# A nanobody against a BACK domain-containing protein

The starting nanobody sat against a largely helical surface of a BACK domain-containing protein from *Protopolystoma xenopodis*. All structures and binding effects described here came from computation rather than measurement.

Target: MEQDEDFLTLSADQLQQLVSSDKLCVSEEQVLDAVLRWLRHDPVGRQAEAPRLCSRVRFALLPRDCLLHLSRSEEFLTEQPWCKDFLIEALTYHLLPWEERRRIGSDRVKPRAPVGRPKLKK

Starting binder: QVQLVESGGGLVQAGGSLRLSCAASGRTFRPNSVGWFRQAPGKERDIVAAILGSGGSTYYADSVKGRFTISRDNAKNTVYLQMNSLKPEDTAVYYCNAVLENLRTGGVYFSWGQGTQVTVSS

A model of the two together, with the target as the first chain:
């Protein structure tokens, strides 16, 4: 789905609805990649949409190494206060035992529907 | 690279107290979310307590509730674990693990300390 070039023509509202879905059957890395590719397709016209679209990426579901890589390699995100907050929240989630992670009441930690392979890495 | 330094471990009689400290190397790093973990010989490293974000909410493993208190001193950029009513089963190497912010650059880091030995004798 995110590999289809047609998604680059979606409006910000349409993309937000798509990536907010619990039924989206892709890895969270793929969701992040799709949002970043969409933003980069028209960076001048789309930059203002980055906070609200990135807020729908479930950063806590990203692997720890992905989160740390993102903090170093995506300048337009890492310069924004909201990006730091999402990274801190996600890395905080990785500190907690599984039972406590379930008690966080944020959409950014809610698992998506499991179709295909589950995430096995730590 | 930033390092975390634990201190305050040692040998103590059962029923005694110790206070562990966790501080980041470098004056520009501030701990955000911090967890204390422990590892006894032949066992996995288990979480003991955590203090989360700027809100300061806390988590305690059941085995230490009521005996251990995690706190932070923002002026010293240090997180403490006060351990009271120590038992021989608390004997372990204690590690801190933290989400760190570089206040000058805004970077976010995830780091472990080297550990400090706590030994509780009967």
């Amino acid at each position: 789905m995110e590999q289809d070039e047609d998604f680059l023509t979606l409006s910000a509202d349409q993309l937000q609805q798509l990536v907010s879905s619990d039924k989206l059957c892709v890895s969270e890395e793929q969701v992040l990649d799709a949002v970043l590719r969409w933003l980069r397709h028209d960076p001048v016209g789309r930059q203002a949409e980055a906070p609200r679209l990135c807020s729908r990426v479930r950063f806590a579901l990203l692997p720890r190494d992905c989160l740390l890589h993102l903090s170093r390699s995506e300048e337009f995100l890492t310069e924004q206060p909201w990006c730091k907050d999402f990274l801190i929240e996600a890395l905080t989630y990785h500190l907690l035992p599984w039972e406590e992670r379930r008690r966080i009441g944020s959409d950014r930690v809610k698992p998506r529907a499991p179709v295909g392979r589950p995430k096995l890495k730590k | 690279q930033v390092q975390l330094v634990e201190s305050g471990g040692g040998l103590v009689q059962a029923g005694g107290s110790l206070r562990l400290s966790c501080a980041a190397s470098g004056r520009t790093f501030r701990p955000n979310s911090v967890g204390w973990f422990r590892q006894a010989p032949g066992k996995e490293r288990d979480i003991v307590a955590a203090i989360l974000g700027s809100g300061g909410s806390t988590y305690y493993a059941d085995s230490v509730k009521g005996r251990f208190t995690i706190s932070r001193d923002n002026a010293k950029n240090t997180v403490y674990l006060q351990m009271n009513s120590l038992k021989p089963e608390d004997t372990a190497v204690y590690y801190c693990n933290a989400v760190l912010e570089n206040l000058r650059t805004g970077g976010v880091y995830f780091s472990w300390g080297q550990g400090t030995q706590v030994t509780v004798s009967s």

Numbering is sequential along each chain, with no antibody scheme applied. The binder's CDR1 placed Asn32 on target Ile88 and Ser33 on Thr92. Its CDR2 and framework covered target Leu95 to Pro97, while CDR3 spanned target Arg64, Leu68, Lys84, Ile88 and Leu91. All substitutions were in the binder.

## Contacts across the three loops

The first design combined S33V, E101Q and F110Y. Ser33 had hydrogen-bonded to target Thr92, Glu101 had formed a salt bridge with Lys84, and Phe110 had rested against Arg64, Leu68, Leu91 and Leu95. The calculation strongly disfavored the combination and found no reliable pose. Losing the hydroxyl or the charge may have mattered, but the effects could not be separated.

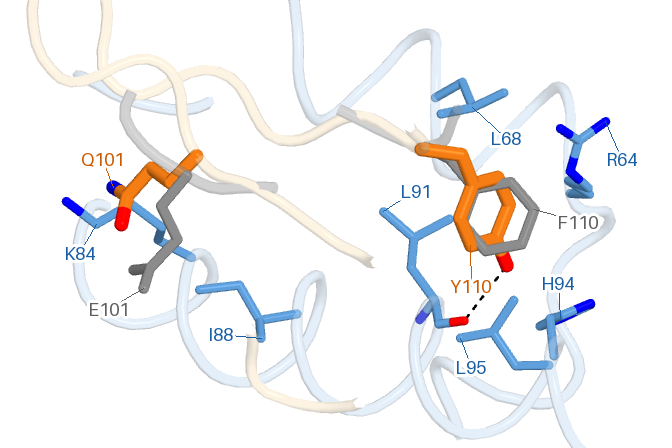
F110Y and E101Q, old side chains in gray and new in orange, with target residues including Arg64, Lys84 and Leu91 in blue. Here and below, any dashes link polar atoms that lie close in one sampled model; the discussion ignores those that don't recur across predictions.

Next came A50T, Y59L and Y109V, again on the starting design. Tyr59 had lain against target Pro97 and Glu100, while Ala50 and Tyr109 only grazed Leu96 and Arg72, respectively. Binding was predicted to weaken. Leu59 exchanged Pro97 for Leu96, and binder Phe110 lost Arg64, suggesting a shift in how the nanobody sat.

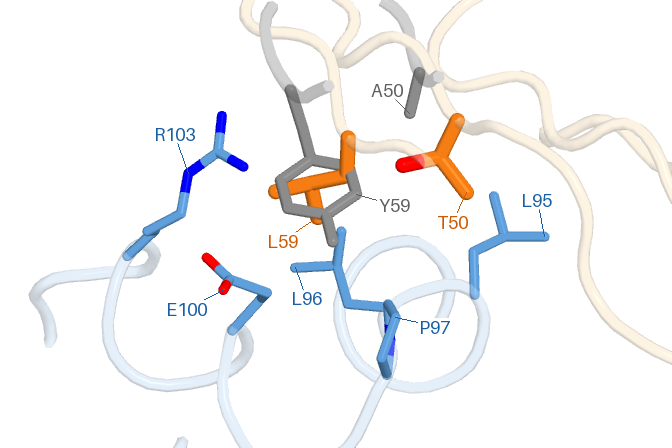
Y59L and A50T near target Leu96, Pro97 and Glu100.

F110N alone replaced the ring lying between target Arg64 and the three leucines. It was favored by the calculation and became the best design so far. Asn110 hydrogen-bonded to Arg64 through both side chain and backbone and still touched Leu91, while binder Val108 gained Leu87. A compact, neutral amide apparently suited the arginine well enough to outweigh the lost hydrophobic contacts.

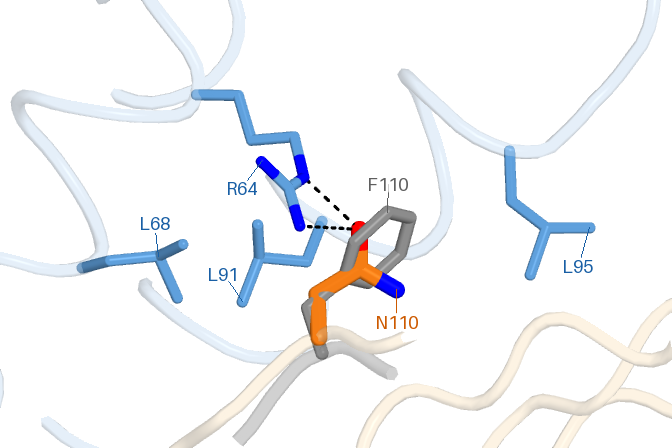
F110N beside target Arg64, Leu68, Leu91 and Leu95.

On that background, Y109G and N110H removed a ring that brushed target Leu68, Arg72 and Leu91, along with the amide bonded to Arg64. The pair was predicted to weaken binding. His110 touched Arg64 without either hydrogen bond, and binder Tyr59 lost Pro97. Glycine may also have loosened the loop.

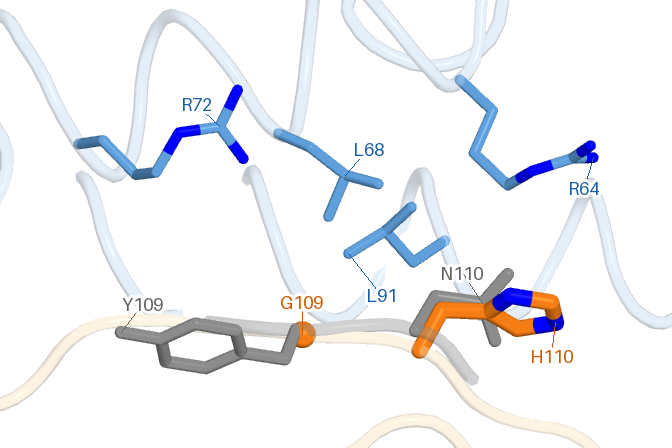
N110H and Y109G with target Arg64, Leu68, Arg72 and Leu91.

S54P changed a CDR2 serine that had no persistent target contact. Predicted binding was essentially unchanged, and the substitution was set aside. Proline found no steady partner either, although binder Tyr59 picked up Leu96.

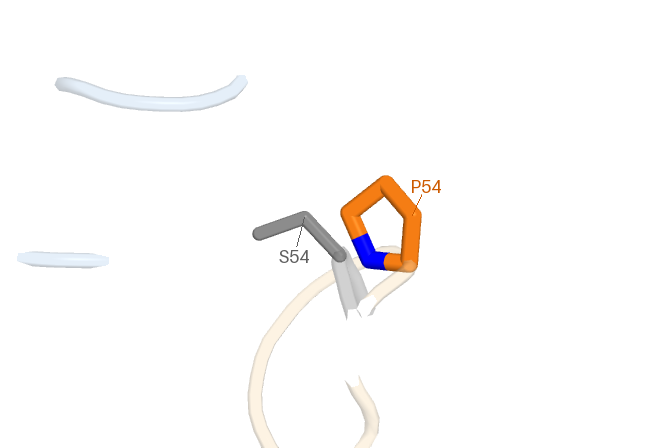
S54P, with no target residue near enough to draw.

S33E replaced the hydroxyl bonded to target Thr92 with a longer, charged side chain. The calculation strongly disfavored it, and no dependable pose emerged. This site probably needed a small polar group, which would also fit the earlier design containing Val33.

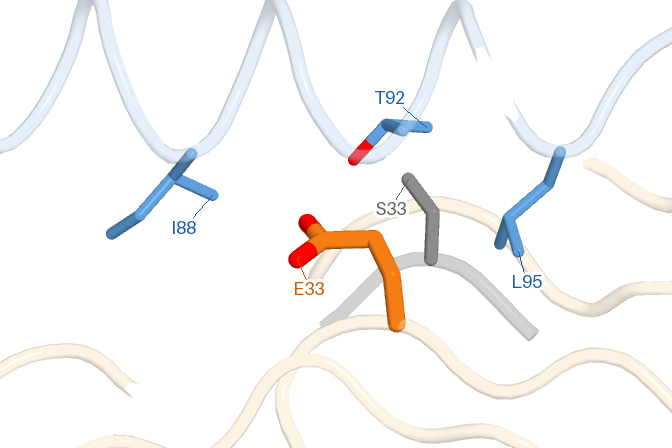
S33E near target Ile88, Thr92 and Leu95.

N110Y put an aromatic ring in place of the amide paired with target Arg64. Weaker binding was predicted. Tyr110 lay against Arg64, Leu68 and Leu91 but made neither hydrogen bond, suggesting that polar geometry counted for more than bulk here.

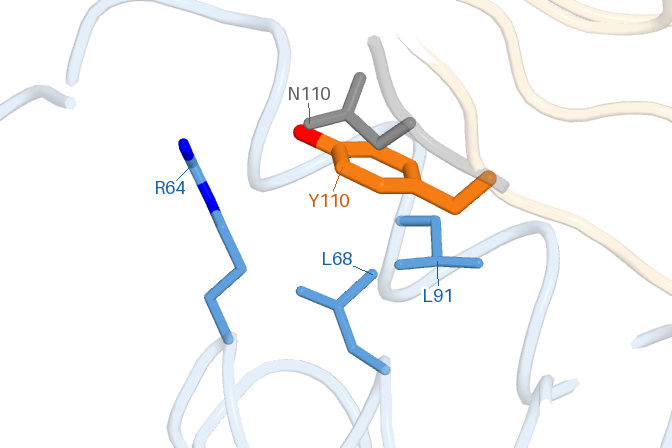
N110Y beside target Arg64, Leu68 and Leu91.

## Along the helix from Lys84 to Leu95

N32P and S54P were tried together, changing the asparagine on target Ile88 and the unengaged CDR2 serine. The design was strongly disfavored and lacked a credible pose. Because S54P alone had been neutral, Pro32 or its combination with Pro54 was the likely cause, perhaps through backbone restriction in this background.

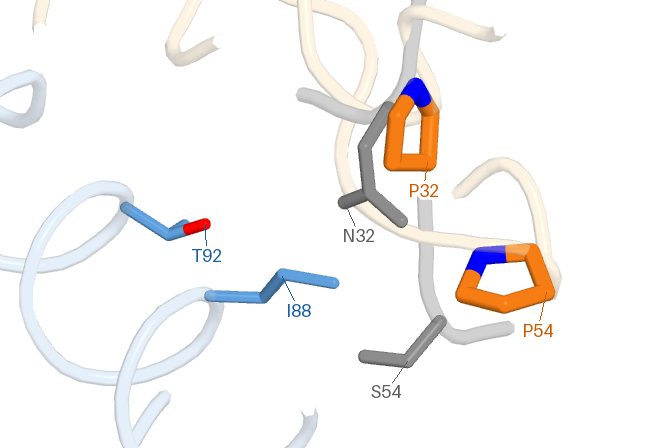
N32P and S54P overlaid on the earlier pose, with target Ile88 and Thr92.

V108S changed a valine that nestled against target Lys84, Leu87 and Ile88 and made a backbone hydrogen bond to Ser71. It was predicted to weaken binding greatly. No reliable pose remained, plausibly because a small polar side chain could not cover this hydrophobic patch.

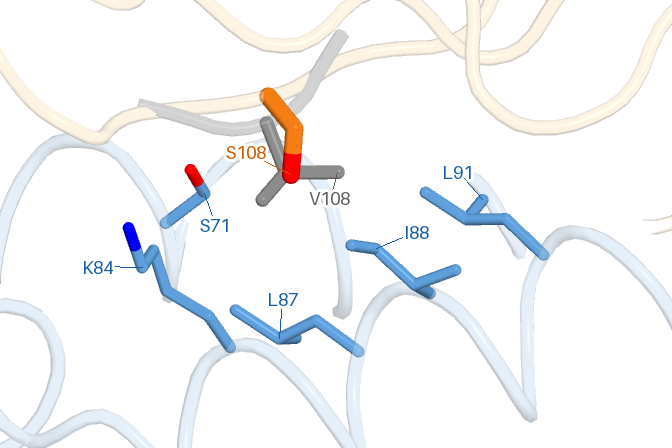
V108S overlaid on the earlier pose, near target Ser71, Lys84, Leu87 and Ile88.

V34E and G35Y enlarged two residues that only skimmed target Leu95. The calculation heavily disfavored them and could not place the binder with confidence. Position 34 usually points into a nanobody's core, so a charge there may have disturbed the fold, while tyrosine may have crowded the interface.

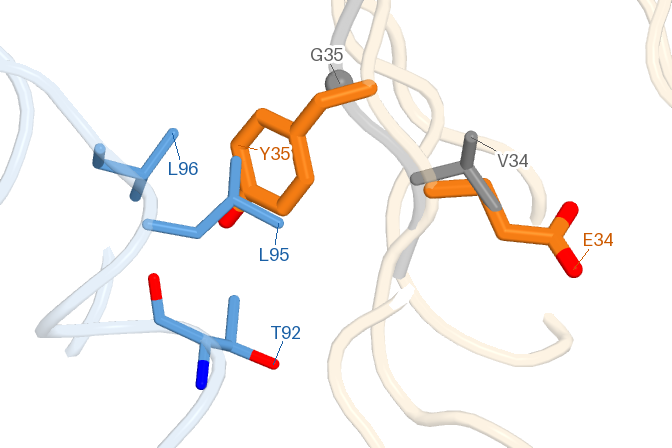
G35Y and V34E overlaid on the earlier pose, with target Thr92, Leu95 and Leu96.

G35K changed just the glycine beside target Leu95. Predicted binding fell sharply, again without a settled pose. Glycine's light contact probably concealed a space too tight for a large side chain.

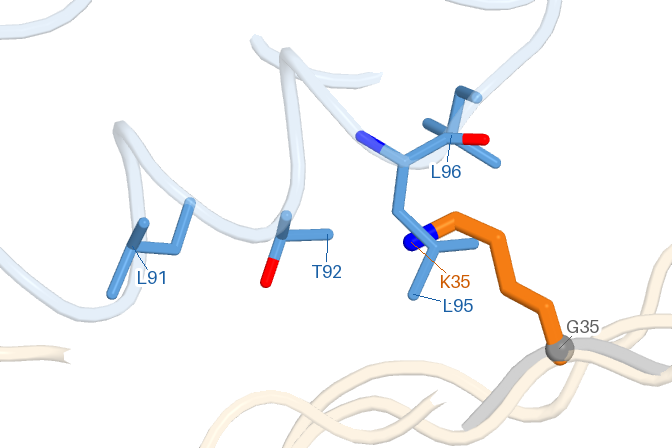
G35K overlaid on the earlier pose, near target Leu91, Thr92 and Leu95.

V99N and N110D altered the valine on target Ile88 and Leu91 and the amide bonded to Arg64. This design was strongly disfavored, with no trustworthy pose. Placing a polar group against two aliphatic side chains may have been costly, though Asn99 was not tested alone.

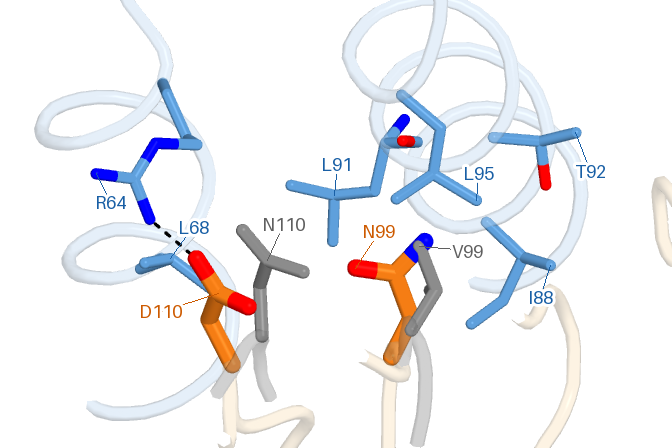
V99N and N110D with target Arg64, Ile88 and Leu91.

N110D then appeared with P31I and L103R. Of the original residues, only Asn110 had steady partners, target Arg64 and Leu91. The calculation disfavored this design, though less severely. Asp110 formed a salt bridge with Arg64 in place of the amide's hydrogen bonds and packing, while Ile31 and Arg103 stayed unengaged. Elsewhere the packing rearranged, with binder Tyr59 losing Pro97 and Val99 losing Ile88. Charge pairing apparently was not sufficient in this combination.

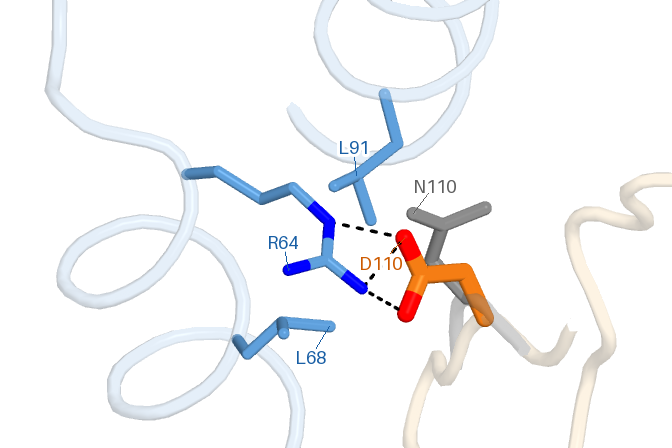
N110D beside target Arg64, Leu68 and Leu91.

## CDR3 near Ser71 and Arg72, and the flanking loops

S54P, Y59M and V108F changed the free CDR2 serine, the tyrosine on target Pro97 and Glu100, and the valine on Lys84, Leu87 and Ile88. Together they were predicted to strengthen binding, and all joined Asn110 in the best design so far.

Phe108 kept valine's partners, extended its packing to target Ser71 and Leu91, and made backbone hydrogen bonds to both Ser71 and Arg72. Pro54 now reached Ile88, and Met59 lay along Glu100 and Arg103. Binder Asn110 gained Leu68 but lost its backbone bond to Arg64, and Val99 lost Ile88. Fuller coverage of the hydrophobic patch would fit the contrast with Ser108, although phenylalanine's contribution was not isolated.

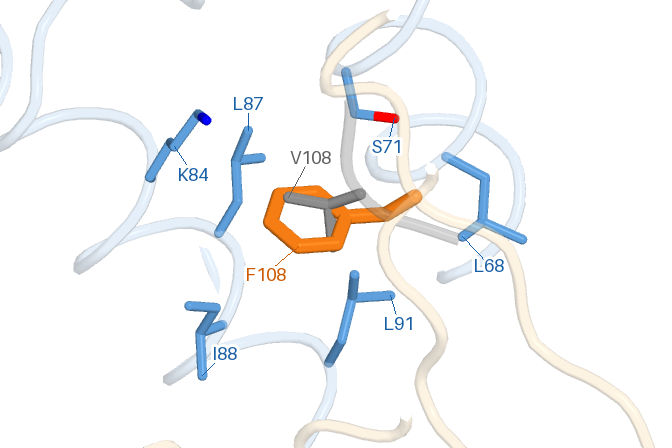
V108F among target Ser71, Lys84, Leu87, Ile88 and Leu91.

G107Y and Y109F changed the residues on either side of Phe108. Gly107 had brushed target Ser71 and Arg72, and Tyr109 had rested on Arg72. Much weaker binding was predicted. Without a reliable pose, there were no contacts to explain why.

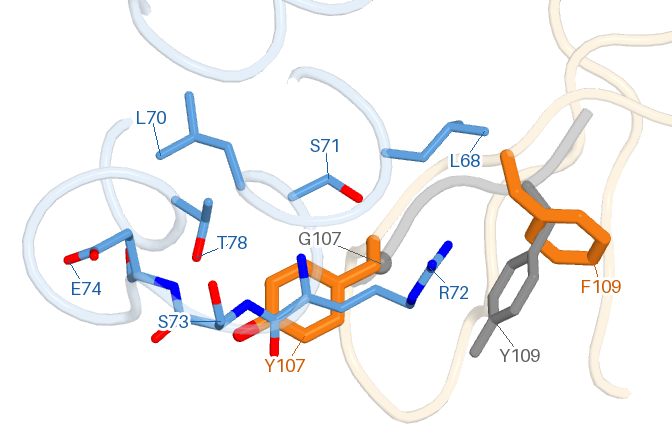
Y109F and G107Y overlaid on the earlier pose, near target Leu68, Ser71 and Arg72.

Another design paired G107Y with G55S, replacing the glycine near target Ser71 and Arg72 and a CDR2 glycine with no steady partner. The calculation favored it, making it the best design so far. Tyr107 lay against Arg72 and Glu75 and hydrogen-bonded to the glutamate, and binder Asn97 again touched Leu95, as at the start. Ser55 made no lasting contact, so tyrosine was the likelier contributor. Given the preceding design, any benefit seemed to depend on retaining Tyr109 or adding Ser55.

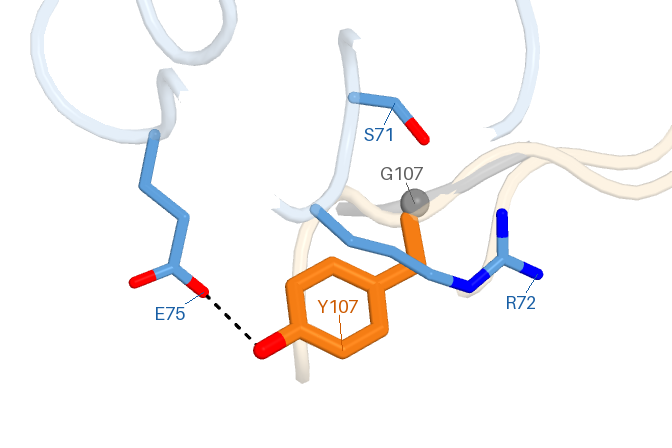
G107Y beside target Ser71, Arg72 and Glu75.

P31L, N32P and Y109F changed an unengaged proline, the asparagine on target Ile88 and the tyrosine on Arg72. The calculation was about indifferent, and they were not kept. Pro32 and Phe109 preserved their predecessors' contacts. Both had appeared in strongly disfavored designs, so their effects probably depended on the surrounding sequence. Removing Pro31, for example, may have let the loop accommodate Pro32.

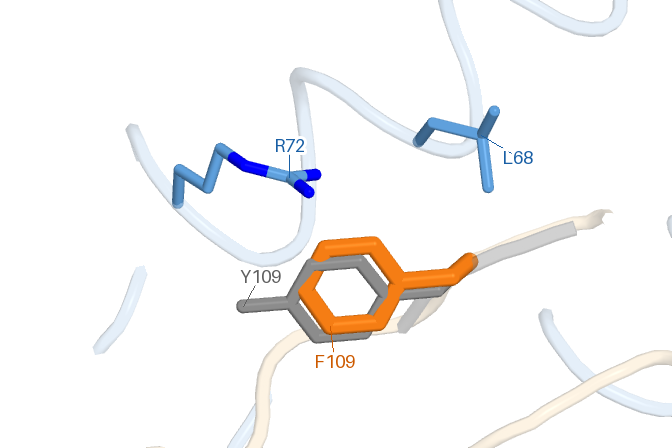
Y109F beside target Leu68 and Arg72.

## The whole interface

The best design overall carried S54P, G55S, Y59M, G107Y, V108F and F110N. It had a confidently modelled interface and was strongly favored over the start by the calculation.

Final binder: QVQLVESGGGLVQAGGSLRLSCAASGRTFRPNSVGWFRQAPGKERDIVAAILGPSGSTMYADSVKGRFTISRDNAKNTVYLQMNSLKPEDTAVYYCNAVLENLRTGYFYNSWGQGTQVTVSS

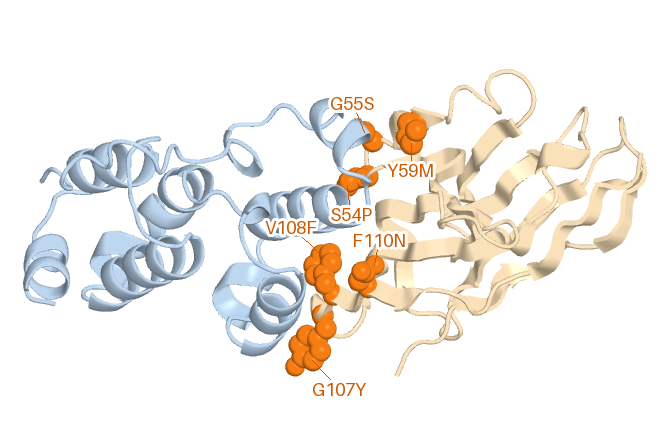
The final complex, with the target in pale blue, the binder in pale orange and substituted side chains as orange spheres.

For this target, the predictions favored a hydrophobic center bordered by well-placed polar groups. In CDR3, that meant a large nonpolar residue at 108 over target Leu87, Ile88 and Leu91, supported by Val99. Around it, they favored a small neutral amide at 110 for target Arg64, and tyrosine at 107 for Arg72 and Glu75 when accompanied by Tyr109 and Ser55. Binder Glu101 retained its salt bridge to Lys84.

Outside CDR3, the favored design kept a small hydroxyl at binder position 33 for target Thr92, and nonpolar Phe37, Ile47 and Leu52 over Leu95 to Pro97, with Pro54 and Met59 adding packing. The predictions argued against bulk at 35, glutamate at 33, serine at 108 and aromatic rings at 110, and less directly against polar residues at 34 and 99.